Designing a nanobody against a Xenorhabdus Thoeris anti-defense 2-like protein

The surface our nanobody covers is a patch of strands and loops beside a helix, mixing hydrophobic side chains with polar and charged ones. It belongs to a Thoeris anti-defense 2-like domain-containing protein from Xenorhabdus.

The target sequence: MSEINKPEKTSANQNCFINPDQYKNHDVVAPVGSYPWAIIQLYLGNLMYRNDWDYPNEYIGLVPESGEGDNLPYVIKKRIHNNFEQWQPAQEDMMACDWVMY

The starting nanobody: QVQLVESGGGLVQPRGSLRLSCAASGFTSDIYAMSWYRQAPGKEREMVSTIINRNGRTNYSDSVKGRFTISRDNAKNTVYLHMNSLKPEDTAVYYCNAETWLGSPWGQGTQVTVSS

A model of the two together, with the target as the first chain:
């Protein structure tokens, strides 16, 4: 129980990146609709949106970044109709309870 | 780019079944989800079902849940919509859509008509 809130121990790592595959075999507890739940769903490969976004034309997804060497392995992109941009949450998004799975 | 070709539409009686196919070609490795949409005359295009390529998860609109099944044949880059228990309100042009990070191309559509 005491280690459930710690990153997996490897060597000390200044480039700690997420590995979405580690979520496939773990029970995850977060309230449905919350931002932590939404982010976990992104790591599991799902697309997510806020309830007042323009479904199905507006959503976010976790995308492998094209790159080599030390590039980030994944980014979050947002689709808005025909536009696709890297996305970062606003404080409002992180505090929301209206996240929906696409 | 990605090209999509739908097939399998037609005229069917109520409570009948149809299978729609959507074959994807081109840069199909960029596709992260494939969806079926439909548009009835005078209505907005609506999502019917989606399958997520990375994990195989599917979803359905409430109006088709329990009657339609989306599936994917990875070897053929083809997505199917198995439609059962069809109703007159399912009459529409059905469009396939592929989601990519460079755009979300549409097929030309295939007409499904359920006689009343």
């Amino acid at each position: 129980m005491s280690e459930i809130n710690k990153p997996e121990k490897t060597s000390a790592n200044q480039n700690c990146f997420i590995n979405p595959d580690q979520y496939k075999n773990h029970d995850v507890v977060a309230p449905v609709g919350s931002y932590p739940w939404a982010i976990i769903q992104l790591y599991l490969g799902n697309l997510m949106y806020r309830n007042d976004w323009d479904y199905p034309n507006e959503y976010i997804g976790l995308v492998p970044e094209s790159g080599e060497g030390d590039n980030l392995p994944y980014v979050i992109k947002k689709r808005i109709h025909n536009n696709f941009e890297q996305w970062q949450p606003a404080q409002e998004d992180m505090m929301a309870c209206d996240w929906v799975m696409y | 780019q990605v090209q999509l070709v739908e097939s399998g539409g037609g005229l069917v009686q109520p409570r009948g079944s149809l299978r729609l196919s959507c074959a994807a070609s081109g840069f199909t490795s960029d596709i992260y989800a494939m969806s079926w949409y439909r548009q009835a005359p005078g209505k907005e295009r609506e999502m019917v079902s989606t399958i997520i390529n990375r994990n195989g998860r599917t979803n359905y609109s409430d109006s088709v849940k329990g009657r339609f099944t989306i599936s994917r044949d990875n070897a053929k880059n083809t997505v199917y919509l198995h439609m059962n228990s069809l109703k007159p309100e399912d009459t529409a042009v059905y469009y396939c859509n592929a989601e990519t990070w460079l755009g979300s191309p549409w097929g030309q559509g295939t007409q499904v008509t359920v006689s009343s």

Numbering is sequential along each chain, with no antibody scheme. All structures and outcomes here are computed predictions, not measurements. Each step makes replacements in the binder and is compared with the parent, the best design so far.

We begin with tyrosine 32 to glycine, glutamate 99 to aspartate and serine 104 to aspartate. On the target, the tyrosine rests against Leu47, the glutamate bonds to Tyr59 and Arg79, and the serine grazes Arg79 and Phe84. Predicted binding is weaker. No reliable pose emerges, though losing the ring over target Leu47 may contribute.

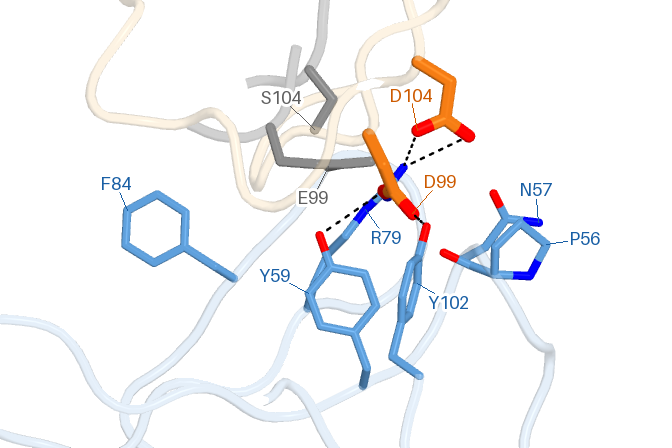
Glutamate 99 and serine 104 each change to aspartate near target Tyr59, Arg79 and Phe84, with old side chains gray, new ones orange and target residues blue. Dashes in these pictures mark polar contacts in a single prediction; the discussion ignores those that don't recur across predictions.

Next comes threonine 50 to asparagine, where the binder's CDR2 loop lies against target Tyr102. This weakens predicted binding and leaves the pose uncertain. A polar amide probably suits the aromatic ring less than threonine's methyl group does.

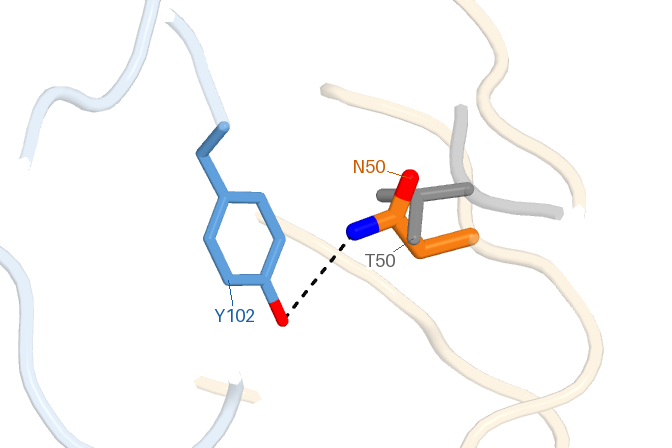
Threonine 50 to asparagine, beside target Tyr102.

In CDR3 we try leucine 102 to glutamate, replacing a residue with no steady target contact. Predicted binding is stronger, and this becomes the parent. The glutamate only brushes target Ser66, while binder Trp101 gains packing on target Tyr59, so the benefit may be indirect.

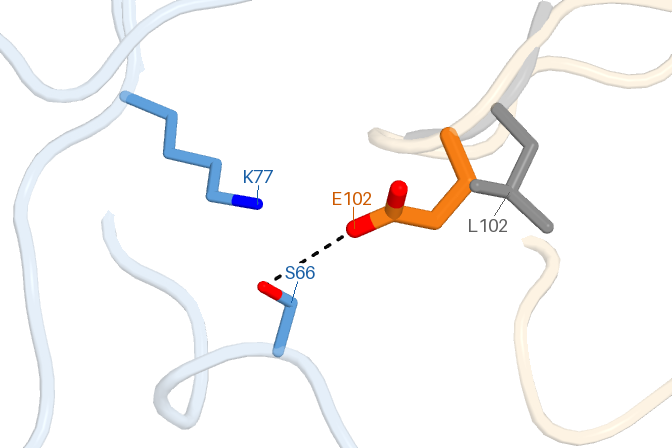
Leucine 102 to glutamate, near target Ser66 and Lys77.

The next step combines arginine 54 to lysine, asparagine 59 to glycine and glycine 103 to arginine. On the target, the original arginine engages Asp21, Gly45 and the Tyr43 backbone, the asparagine bonds to the Tyr102 backbone, and the glycine skims Phe84. The result is weaker predicted binding. The new contacts are unclear, but glycine cannot supply asparagine's side-chain hydrogen bond, which may matter.

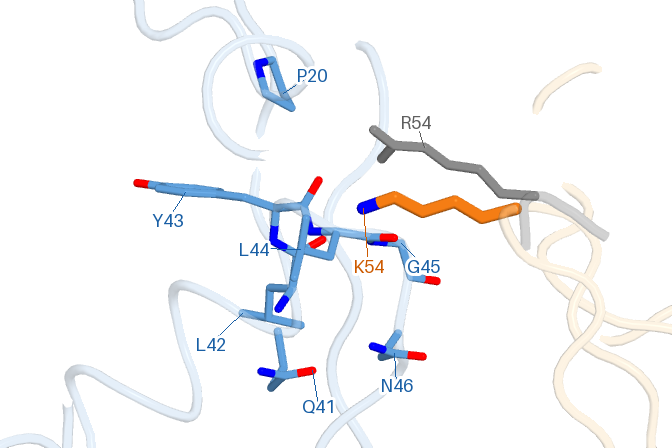
Arginine 54 to lysine, overlaid on the parent's pose near target Tyr43 and Gly45.

Now take isoleucine 52 to threonine, at a contact with target Leu47. Predicted binding is much weaker, with no dependable pose. A smaller, more polar side chain presumably covers that leucine poorly.

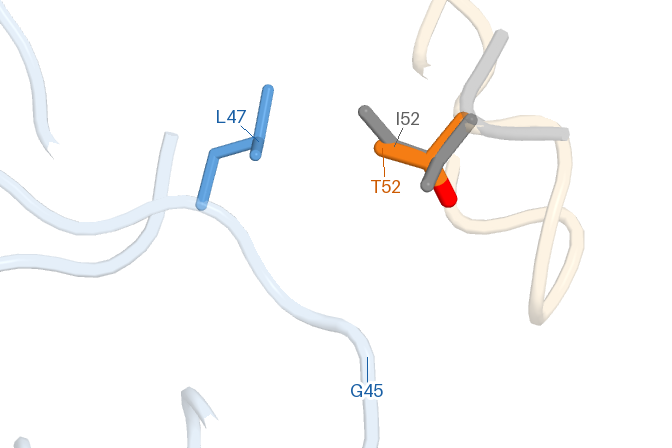
Isoleucine 52 to threonine, beside target Gly45 and Leu47.

We then change arginine 54 to tyrosine, asparagine 59 to leucine and glutamate 99 to arginine. Their target partners include Asp21, the Tyr102 backbone and Arg79, respectively. Predicted binding weakens sharply. The binder cannot be placed with confidence, but turning a salt bridge into a pair of positive charges is one plausible cost.

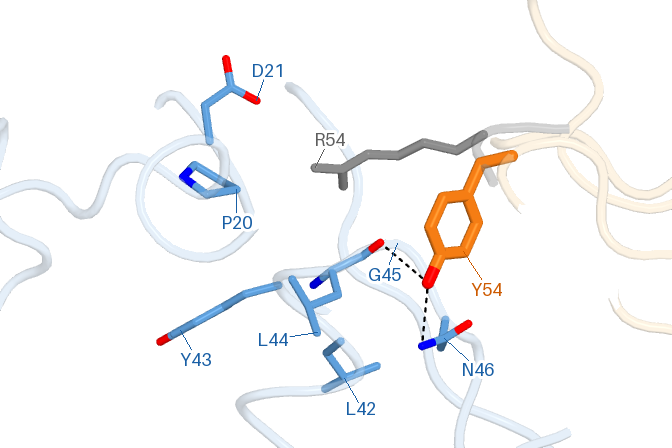
Arginine 54 to tyrosine, near target Asp21, Tyr43 and Gly45.

With isoleucine 52 to arginine, we revisit the packing against target Leu47. Predicted binding is again far weaker, and the pose is unresolved. Since a small polar residue and a long charged one both lose, this position seems to need a hydrophobic side chain.

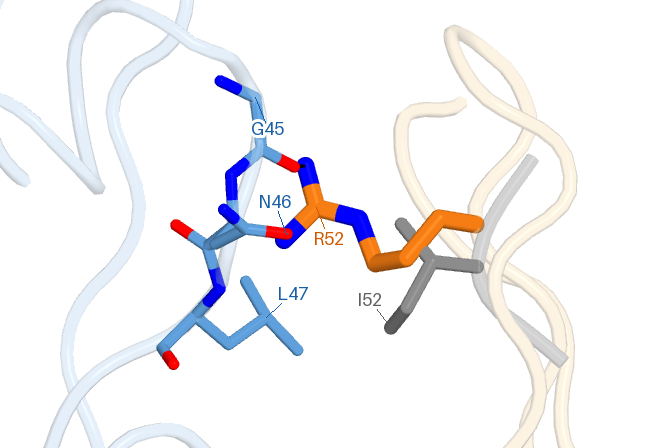
Isoleucine 52 to arginine, beside target Asn46 and Leu47.

Consider asparagine 55 to isoleucine with asparagine 59 to tyrosine. The two amides hydrogen-bond to target Asn46 and the target Tyr102 backbone, respectively. The pair gives much weaker predicted binding and no trustworthy pose. Lost hydrogen bonds or added bulk could be responsible.

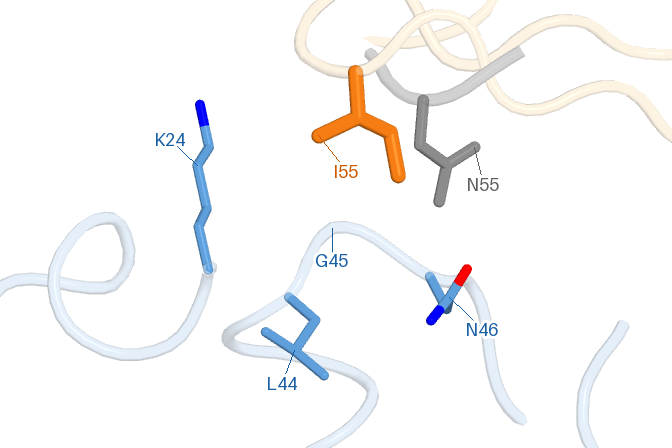
Asparagine 55 to isoleucine, near target Leu44, Gly45 and Asn46.

Another step joins tyrosine 32 to leucine, asparagine 55 to glycine and glycine 103 to arginine. On the target, the tyrosine covers Leu47 and bonds to Tyr59, the asparagine bonds to Asn46, and the glycine grazes Phe84. Predicted binding comes out weaker. All three newcomers make only glancing contacts, binder Met47 leaves target Tyr55, and binder Asn59 loses its bond to the target backbone. New hydrogen bonds elsewhere apparently do not compensate.

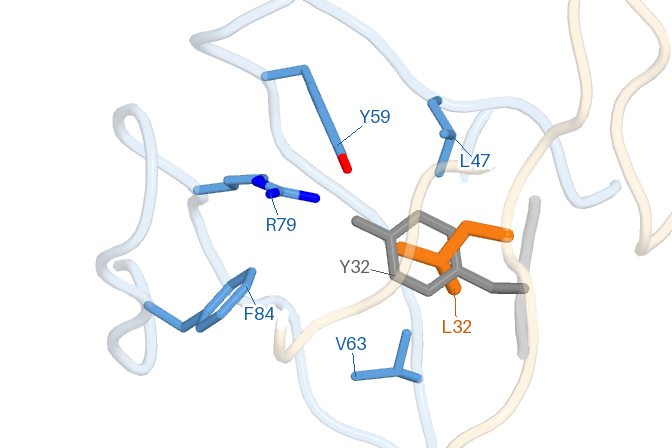
Tyrosine 32 to leucine, near target Leu47, Tyr59 and Val63.

Next are tyrosine 32 to methionine, arginine 57 to asparagine and glycine 103 to alanine. The tyrosine meets target Leu47 and Tyr59, the arginine lies on target Met101, and the glycine skims target Phe84. Here too, predicted binding is weaker. Methionine keeps the packing without the hydrogen bond, asparagine bonds to target Asn46 instead, and alanine adds little. Lost contacts with target Tyr55 and Tyr43 may add to the cost.

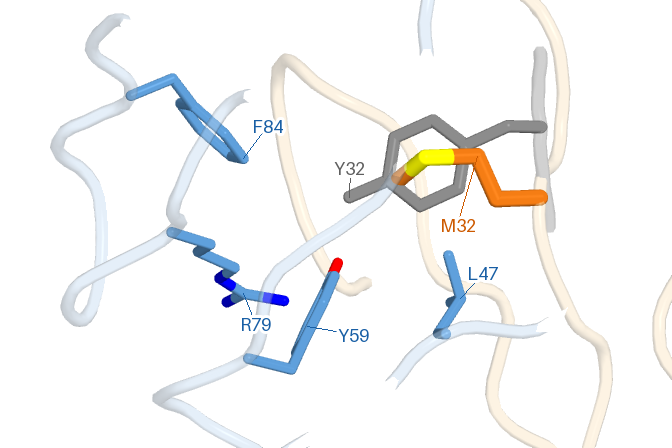
Tyrosine 32 to methionine, near target Leu47 and Tyr59.

Now we combine threonine 50 to tryptophan, isoleucine 52 to glutamine and tryptophan 101 to tyrosine. The first two touch target Tyr102 and Leu47, while the original tryptophan spreads across the target strands, including Tyr59, Val63 and Lys77. Predicted binding is far weaker, without a credible pose. The causes cannot be separated, although a polar residue at binder position 52 fits the earlier losses.

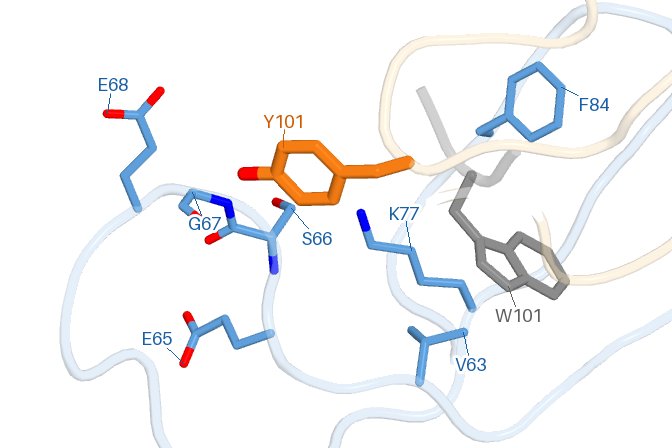
Tryptophan 101 to tyrosine, overlaid on the parent's pose near target Val63, Lys77 and Phe84.

The following step makes alanine 33 to glycine, glutamate 102 to serine and serine 104 to aspartate. The alanine has no steady partner, the glutamate brushes target Ser66, and the serine grazes target Arg79 and Phe84. Predicted binding becomes much weaker. The pose is uncertain, and those sparse contacts do not explain so large a loss.

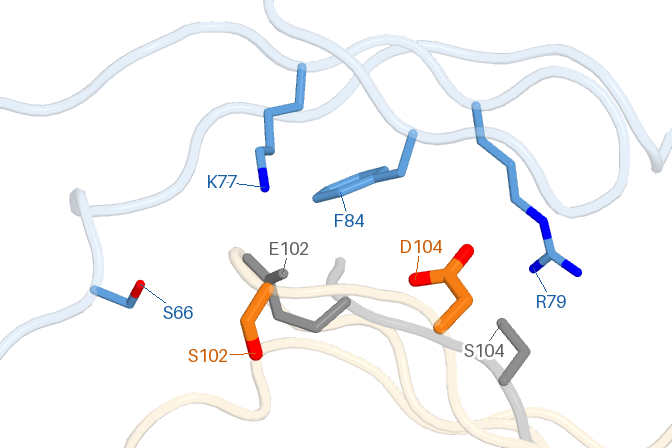
Serine 104 to aspartate and glutamate 102 to serine, near target Ser66, Lys77, Arg79 and Phe84.

We now try glutamate 99 to aspartate alone, at the salt bridge with target Arg79. Predicted binding strengthens, and the replacement is carried forward. The bridge survives and binder Trp101 gains contact with target Leu47, perhaps because a shorter acid lets CDR3 settle closer. The loss in our first step therefore probably involved the accompanying replacements.

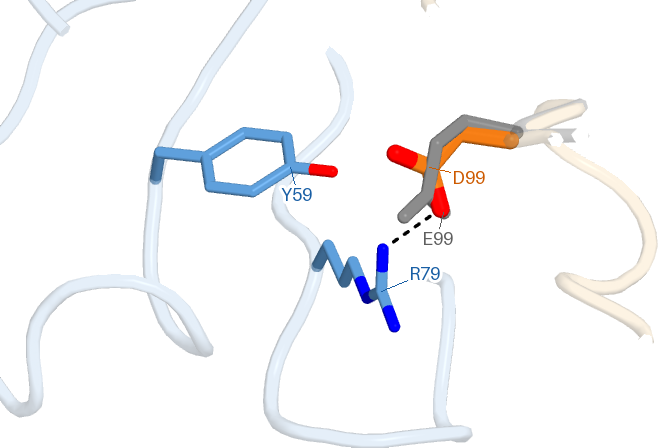
Glutamate 99 to aspartate, beside target Tyr59 and Arg79.

Then come serine 29 to arginine, alanine 33 to leucine and asparagine 55 to threonine. Only the asparagine has steady contacts, bonding to target Asn46 and the Leu44 backbone. Predicted binding is stronger, so all three enter the parent. On the target, arginine skims Ser66 and Glu68, leucine nestles against Leu47 and Tyr102, and threonine rests on Gly45. The added hydrophobic packing is an appealing explanation, but no variant isolates it.

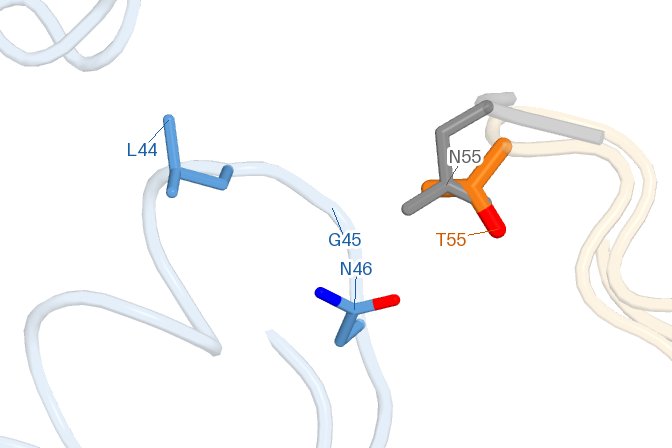
Asparagine 55 to threonine, beside target Leu44, Gly45 and Asn46.

Next we pair tyrosine 32 to valine with tryptophan 101 to phenylalanine. Both old rings touch target Leu47 and Tyr59, and the tryptophan extends across the strands. The pair yields stronger predicted binding and is kept. Valine still meets target Leu47, and phenylalanine retains the tryptophan's partners except target Phe84, which binder Ser104 now packs against. Binder Leu33 reaches target Tyr59, and binder Glu102 forms a salt bridge with target Lys77. Smaller side chains may let their neighbors fit better.

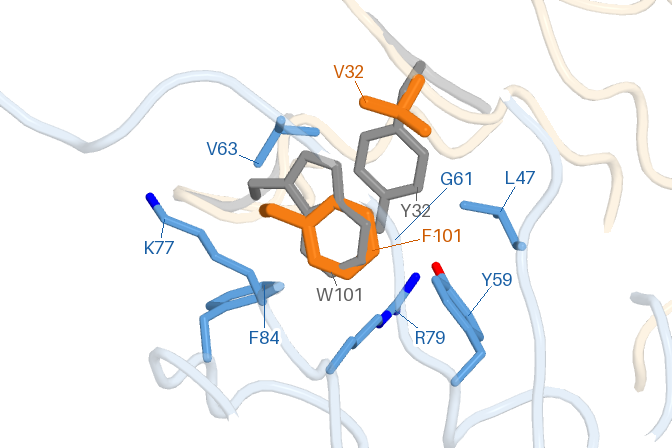
Tryptophan 101 to phenylalanine and tyrosine 32 to valine, near target Leu47, Tyr59, Val63 and Lys77.

Glutamate 102 to aspartate shortens the acid that bonds to target Ser66 and Lys77. Predicted binding is about the same, and the parent stays. The aspartate merely brushes target Phe84, suggesting that those polar contacts contribute little.

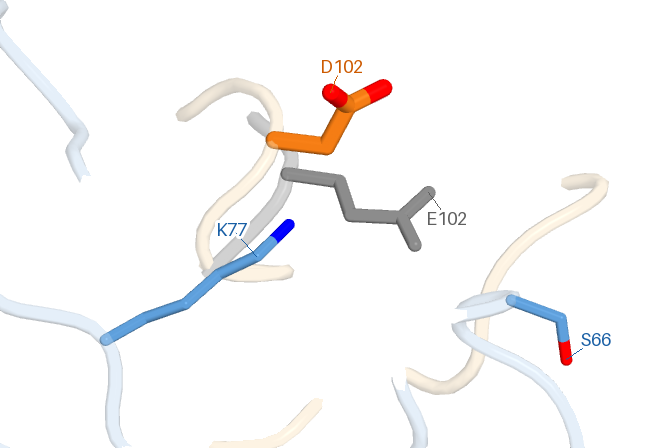
Glutamate 102 to aspartate, near target Ser66 and Lys77.

Glycine 103 to threonine adds a side chain where the binder grazes target Phe84. Predicted binding is essentially unchanged, so glycine remains. The contact stays light. Target Lys77 loses its salt bridge and has the like-charged binder Arg29 nearby, apparently at little cost.

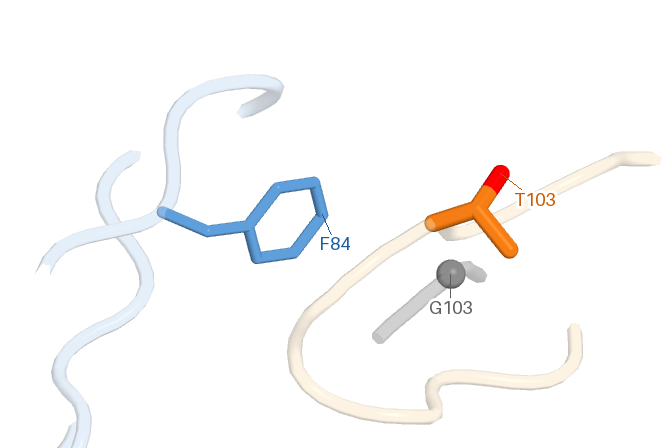
Glycine 103 to threonine, beside target Phe84.

We turn to arginine 54 to valine, at a residue now resting on target Gly45. Predicted binding holds level, and the parent is retained. Valine makes the same contact, although binder Ser104 loses its packing on target Phe84. The positive charge seems dispensable in this parent.

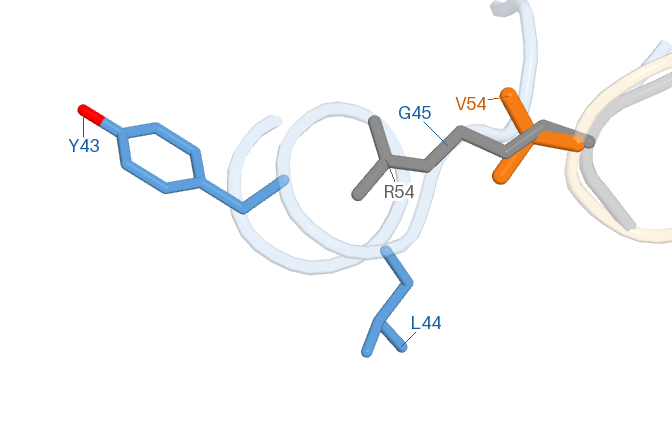
Arginine 54 to valine, near target Tyr43, Leu44 and Gly45.

The best design thus carries Arg29, Val32, Leu33, Thr55, Asp99, Phe101 and Glu102. Its predicted binding is far stronger than at the start, with moderate confidence in the modelled interface.

Its sequence: QVQLVESGGGLVQPRGSLRLSCAASGFTRDIVLMSWYRQAPGKEREMVSTIINRTGRTNYSDSVKGRFTISRDNAKNTVYLHMNSLKPEDTAVYYCNADTFEGSPWGQGTQVTVSS

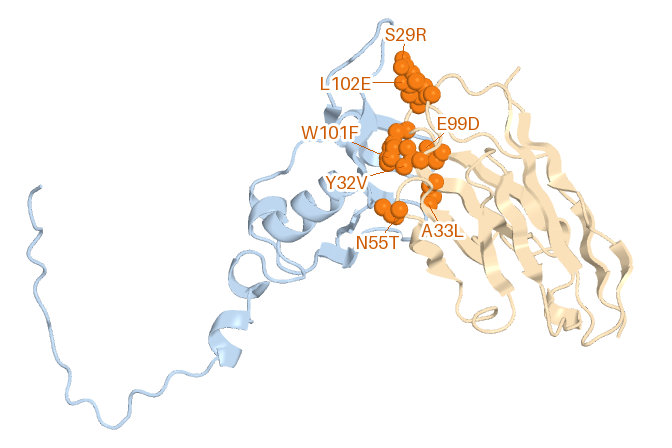
The whole final complex, with the target pale blue, the binder pale orange and side chains that differ from the start as orange spheres.

So what does this target want? The predictions favor hydrophobic cover for target Leu47 and Tyr102, supplied by binder Ile52 and Thr50 together with Val32 and Leu33. They favor an aromatic ring at binder position 101 across the target strands, and a short acid at 99 facing target Arg79. Binder Asn59 and Arg57 hydrogen-bond to the target Tyr102 backbone and look worth keeping, though neither is replaced alone. Binder positions 54, 102 and 103 tolerate the single replacements tried in the best design.

Above all, the predictions argue against polar or charged residues at binder position 52. They also disfavor asparagine at 50 and, less certainly, a positive charge at 99 or an aspartate at 104.